Designing a nanobody against a Verrucomicrobiota L,D-TPase domain protein

The target is an L,D-TPase catalytic domain-containing protein from Verrucomicrobiota: MQAPSTTLLAPLLAIGLSAATALPAQDVPLLSRIFGNASFSSSSSLTTKEKRVEINLTTQQLKAYQGRRLVMQTKISSGKNRGTPTGSFRAGPYKNKEHYSSLYDNAPMPWSIQVTGHIFIHGYSIVPEFPASHGCIRVPISGRNPAKRLFEWLDVGTPIKIAY

The starting binder is a 121-residue nanobody: QVQLQESGGGLEQPGGSLRLSCATSGVLSSLNTVGWYRQAPGKQRELVATFNILEYTNYADFVEGRFTISRDNAKNTVYLQMNGLRPEDTAVYYCHAWKPIPGSGKFLEYWGQGTQVTVSS

The site consists mainly of target strands and loops from Pro85 to Leu103 and from Gln114 to Phe120. All three binder CDRs reach it, as does part of the framework. Every structure and outcome here is a computed prediction, with no experiment behind it. Numbering runs sequentially along each chain, not by an antibody scheme. Mutations are always in the binder and are made on the working design, the best one so far.

In CDR1, Asn32 rests on target Pro93 and hydrogen-bonds to target Gln114, while Ser104 in CDR3 grazes target Tyr100. Is predicted binding gained or reduced with p.Asn32Asp + p.Ser104Glu? It is greatly reduced, and the starting design stays. No reliable bound structure emerges. The added negative charge or the loss of asparagine's hydrogen-bond donor may be responsible, but the mutations cannot be separated.

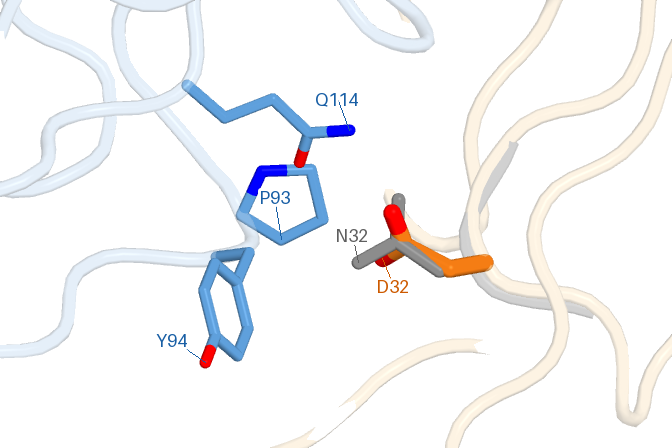
The p.Asn32Asp variant is overlaid on the earlier pose, with the old side chain gray, the new one orange, and target Pro93, Tyr94 and Gln114 blue. Dashes in these pictures mark polar contacts in a single prediction; the description keeps to bonds found in a majority of the models.

Gly105 in CDR3 hydrogen-bonds through its backbone to target His99 and the backbone of target Tyr100. Does changing it together with Asn32, the partner of target Pro93 and Gln114, impair modelled binding in p.Asn32Phe + p.Gly105Ile? Yes, severely, and both mutations are dropped. The binder cannot be placed with confidence. Phenylalanine lacks a polar group for Gln114, and branched isoleucine may restrict a backbone that glycine leaves flexible.

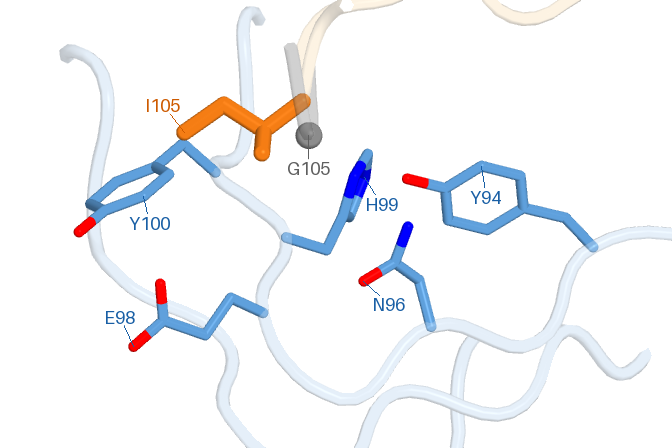
The p.Gly105Ile mutation is shown beside target Glu98, His99 and Tyr100.

Thr33 in CDR1 hydrogen-bonds to target Gln114 and lies against target Gly117, whereas binder Ser104 only brushes target Tyr100. Is predicted binding preserved, improved or reduced following p.Thr33Glu + p.Ser104Gly? It is reduced, so neither is kept. Glu33 bonds to target Thr116 and the Gly117 backbone, and Gly104 skims target Tyr94. However, the CDR1 bonds to Gln114 disappear, as do binder Tyr37's contact with target His118 and binder Asp61's backbone pairing with target Thr86. The longer glutamate may push the binder out of register.

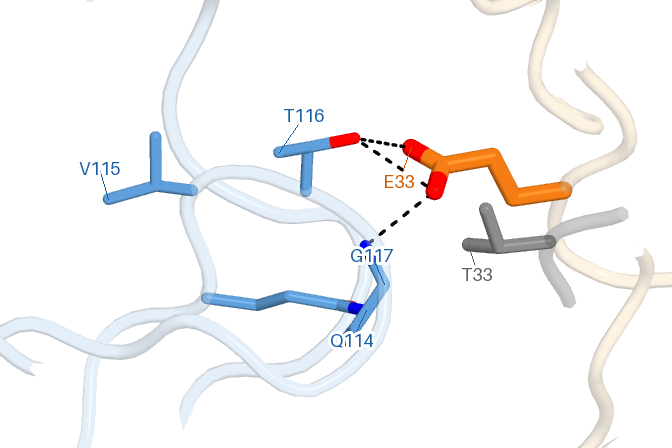
The p.Thr33Glu mutation is shown with target Gln114, Thr116 and Gly117.

Asn58 in CDR2 leans on target Phe89, and Phe107 in CDR3 lies against target His99, Ser101 and Ser102. Which label fits the prediction for p.Asn58Asp + p.Phe107Tyr: beneficial, detrimental or neutral? Beneficial, and this becomes the working design. Asp58 keeps the Phe89 contact and bonds to target Thr116, while the backbone of binder Thr57 gains a bond to target Arg90. Tyr107 hydrogen-bonds to the side chain and backbone of target Ser102, suggesting that a hydroxyl-bearing ring suits this polar patch. Either mutation could explain this result.

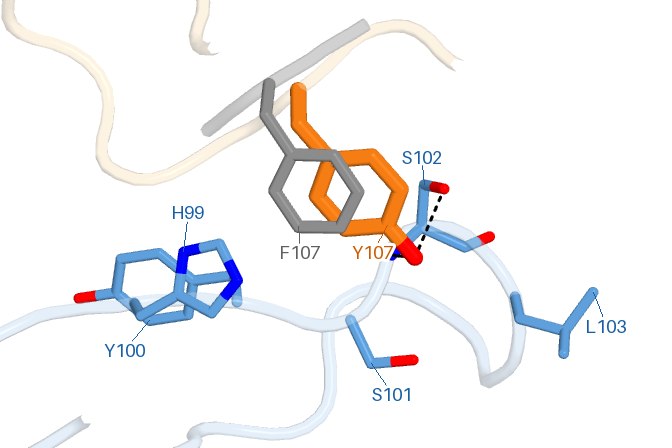
The p.Phe107Tyr mutation is shown against target His99, Ser101 and Ser102.

Binder Asp58 now touches target Phe89 and bonds to target Thr116. Does reversing it with p.Asp58Asn hurt computed binding? No, it is essentially unchanged, and the working design keeps Asp58. Asn58 contacts Phe89 and Thr116 and bonds to the backbone of target Arg90, while binder Thr57 loses its bond. This design differs from the start only by Tyr107, so the tyrosine appears to account for most of the earlier gain.

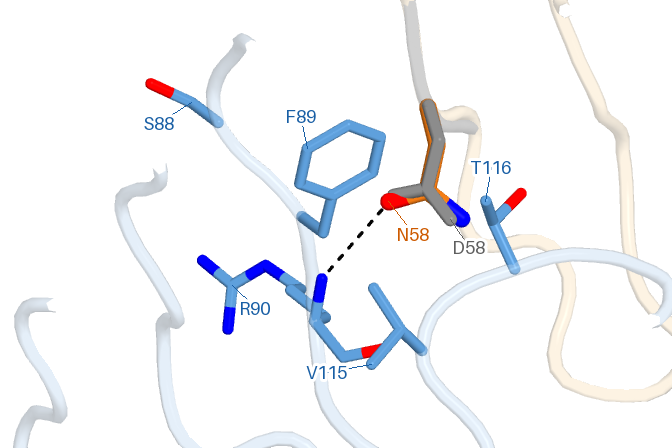
The p.Asp58Asn mutation is shown near target Phe89, Arg90 and Thr116, with the old binder overlaid on the new pose.

Thr50 in CDR2 hydrogen-bonds to target Thr116. Does p.Thr50Tyr retain, exceed or fall short of the working design's predicted binding? It falls far short and is discarded. There is no dependable complex to inspect, but a bulky ring probably cannot fit where threonine makes its short-range bond.

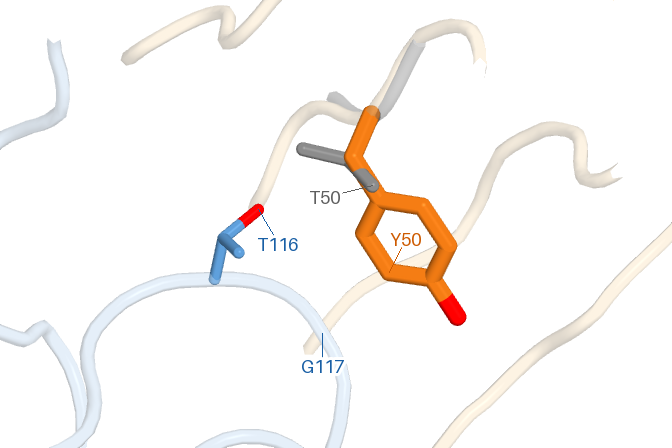
The p.Thr50Tyr variant is overlaid on the earlier pose beside target Thr116 and Gly117.

Glu109 in CDR3 sits just within reach of target His118, and binder Asp58 meets target Phe89 and Thr116. Is modelled binding gained or reduced with p.Asp58Asn + p.Glu109Asp? Reduced, so the working design stands. Asn58 again bonds to the target Arg90 backbone, Asp109 makes only glancing contact with target Leu103 and His118, and binder Tyr107 loses its bond to the target Ser102 backbone. Since p.Asp58Asn alone is neutral, the shorter acid at 109 is the likelier cause.

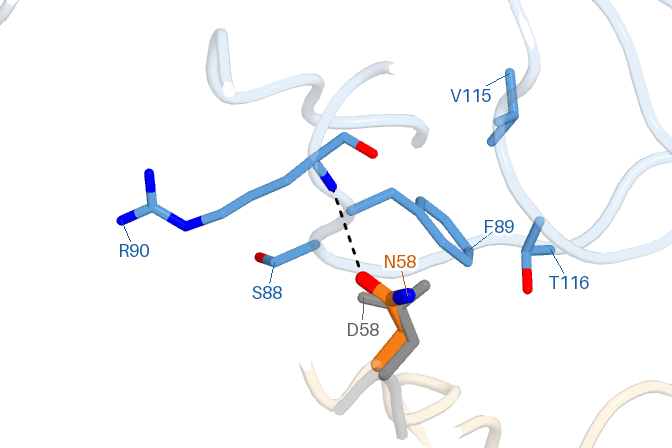
The p.Asp58Asn mutation is shown with target Phe89, Arg90 and Thr116.

Binder Gly105 holds target His99 and Tyr100 using only its backbone. Is p.Gly105Asn expected to impair binding? Yes, and glycine stays. Asn105 keeps those backbone bonds and adds bonds to target Asn96 and Glu98. Yet binder Trp98 loses contact with target His99, and binder Tyr107 loses part of its hold on target Ser102. A side chain here may gain local contacts at the expense of the rest of CDR3.

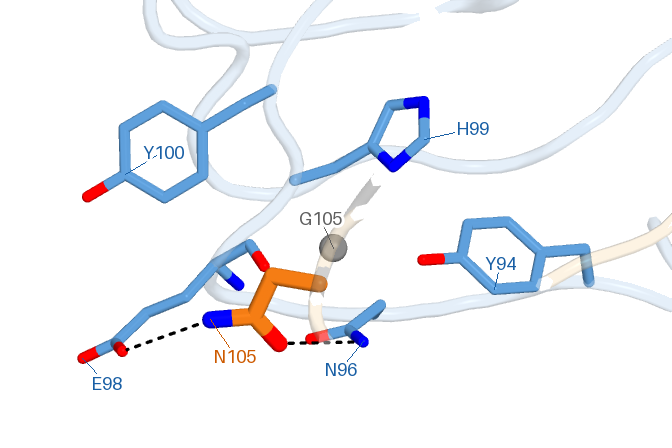
The p.Gly105Asn mutation is shown among target Asn96, Glu98, His99 and Tyr100.

Tyr56 in CDR2 lies against target Arg90 and Gly157, away from binder Gly105's bonds to target His99 and Tyr100. Is predicted binding preserved, improved or reduced following p.Tyr56Trp + p.Gly105His? Preserved, and the working design is unchanged. Trp56 additionally reaches target Gly92, Pro93 and Val156. His105 keeps the backbone bonds and engages target Glu98, but binder Trp98 again leaves His99, and binder Tyr107 now bonds to target Ser102 through its own backbone instead of its hydroxyl. The broader ring at 56 may offset a cost at 105, or both mutations may be neutral.

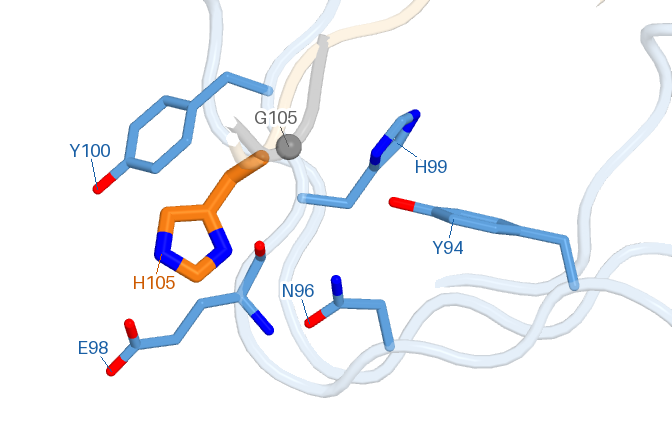
The p.Gly105His mutation is shown beside target Glu98, His99 and Tyr100.

Within CDR3, Pro100 rests on target Tyr94 and Gly105 pairs with the target backbone. Is p.Pro100Tyr + p.Gly105Asp predicted to be beneficial, detrimental or neutral? Strongly detrimental, and it is set aside. No trustworthy binding mode is found. Removing proline may loosen the loop, and aspartate may be repelled by target Glu98, but neither effect is isolated.

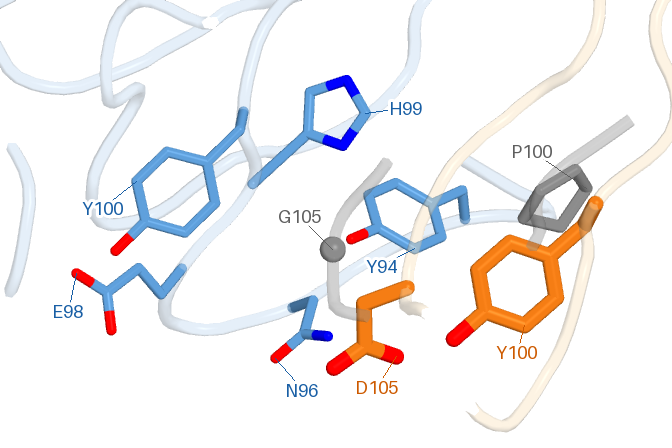
The mutations p.Pro100Tyr + p.Gly105Asp are shown near target Tyr94, Glu98 and Tyr100.

Binder Asp58 still contacts target Phe89 and bonds to target Thr116. Does p.Asp58Ser hurt computed binding? No, it helps, and Ser58 enters the working design. Serine keeps the Phe89 contact but gives up the Thr116 bond, and binder Thr57 loses its bond to target Arg90. The contacts do not explain the gain, though a small, uncharged side chain may be easier to accommodate beside the aromatic ring.

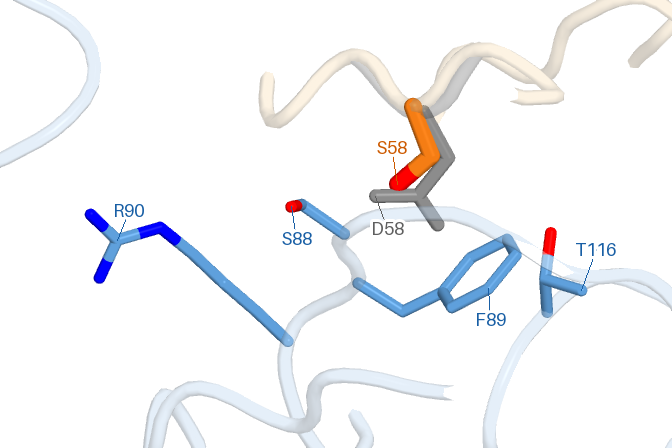
The p.Asp58Ser mutation is shown near target Phe89, Arg90 and Thr116, with the old binder overlaid on the new pose.

Binder Asn32 and Leu54 both touch target Pro93, and Asn32 also bonds to target Gln114. Does p.Asn32Asp + p.Leu54Gly retain, exceed or fall short of the working design's modelled binding? It falls far short and is not kept. The binder's position becomes uncertain. Both designs containing Asp32 fare badly, which casts suspicion on it, but removing leucine's nonpolar contact could also be costly.

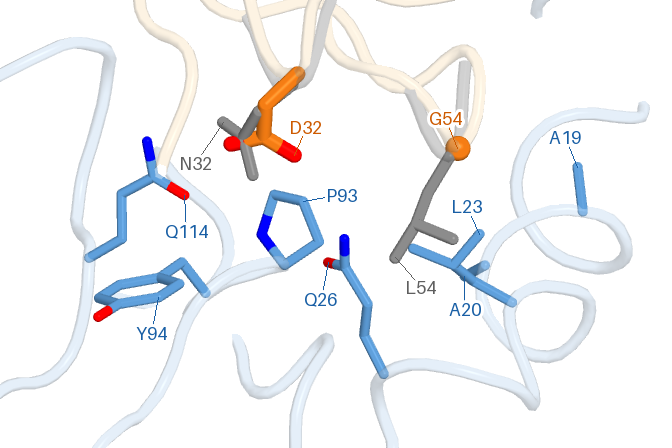
The p.Asn32Asp + p.Leu54Gly variant is overlaid on the earlier pose near target Pro93, Tyr94 and Gln114.

In CDR2, Leu54 covers target Pro93 while Tyr56 meets target Arg90 and Gly157. Is predicted binding gained or reduced with p.Leu54Glu + p.Tyr56Gly? It is sharply reduced, and both are rejected. No convincing complex forms in the model. Placing a charge against proline while deleting an aromatic ring plausibly strips this loop of much of its packing surface.

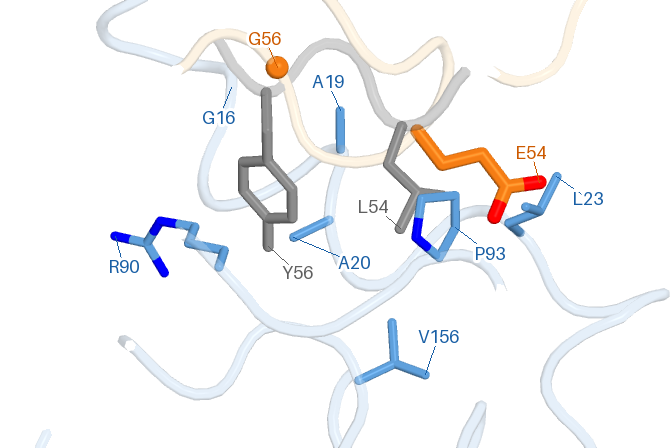
The p.Leu54Glu + p.Tyr56Gly variant is overlaid on the earlier pose near target Arg90, Pro93 and Val156.

Trp98 in CDR3 nestles among target Tyr94, His99, Gly117, His118 and Phe120, and binder Gly105 bonds to target His99 and Tyr100. Does p.Trp98Ile + p.Gly105Phe impair computed binding? Yes, greatly, so the working design remains. Ile98 reaches only Gly117 and His118. Phe105 touches target Glu98 and keeps the His99 bond but loses the Tyr100 pairing, and binder Tyr107 leaves target Ser102. Isoleucine probably underfills the aromatic pocket, although Phe105 may share the blame.

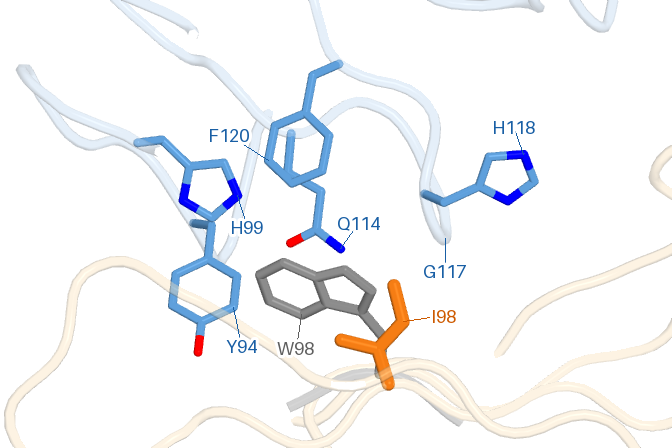
The p.Trp98Ile mutation is shown among target Tyr94, His99, His118 and Phe120.

Binder Gly105 pairs with target Tyr100, while binder Tyr107 lies along target His99 and Ser101 and bonds to target Ser102. Is predicted binding preserved, improved or reduced following p.Gly105Tyr + p.Tyr107Leu? It is much reduced, and neither is adopted. The binder shifts, bringing Tyr105 against target Tyr94, Asn96 and His99, and Leu107 against Tyr94. Tyr105 bonds to Asn96, but the Tyr100 and Ser102 bonds vanish, along with framework contacts at target Pro85 and Thr86. This stretch of CDR3 therefore seems to help position the whole nanobody.

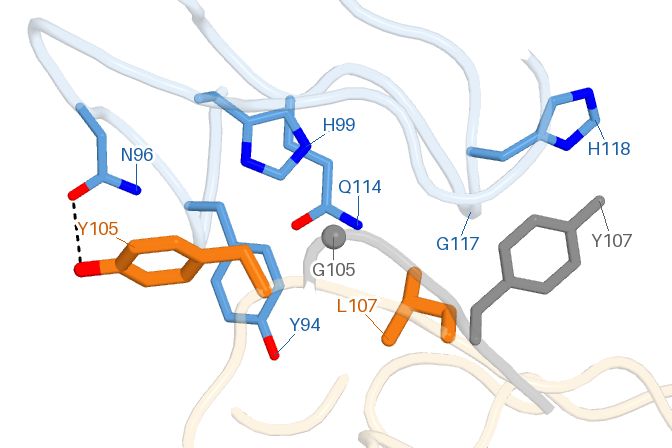
The mutations p.Gly105Tyr + p.Tyr107Leu are shown near target Tyr94, Asn96 and His99, with the old binder overlaid on the new pose.

The best design overall carries p.Asn58Ser + p.Phe107Tyr relative to the start: QVQLQESGGGLEQPGGSLRLSCATSGVLSSLNTVGWYRQAPGKQRELVATFNILEYTSYADFVEGRFTISRDNAKNTVYLQMNGLRPEDTAVYYCHAWKPIPGSGKYLEYWGQGTQVTVSS

Its predicted binding is far better than the starting design's, although confidence in the modelled interface is only moderate.

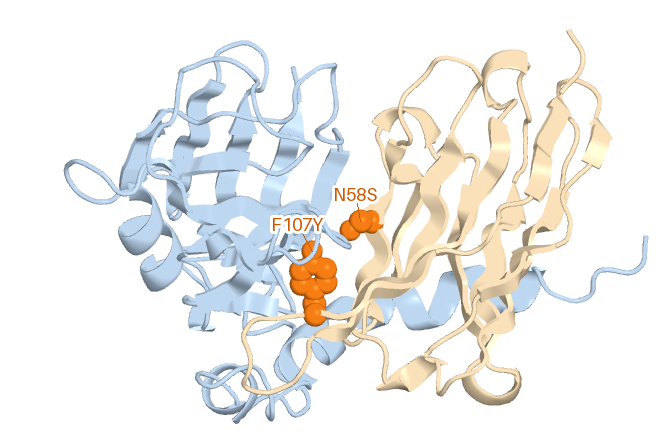
The final complex is shown with the target pale blue, the binder pale orange, and the side chains of binder Ser58 and Tyr107 as orange spheres.

Against this target, the predictions favor tyrosine at binder position 107, where its hydroxyl reaches target Ser102, and a small serine at 58 beside target Phe89. They also favor keeping compact Thr50 against target Thr116, the longer acid Glu109 near target His118, and Gly105 paired with the target backbone, although histidine at 105 is tolerated alongside Trp56.

Less directly, because the evidence comes from paired mutations, they favor the binder's neutral, polar Asn32 and Thr33 at target Gln114, its nonpolar Leu54 on target Pro93, an aromatic ring at 56, and its Trp98 and Pro100 around target Tyr94. They argue against acids at 32 and 33, bulk at 50, and trimming the large side chains that pack the interface. Extra hydrogen bonds alone are a poor guide to predicted binding, especially when they displace contacts already in place.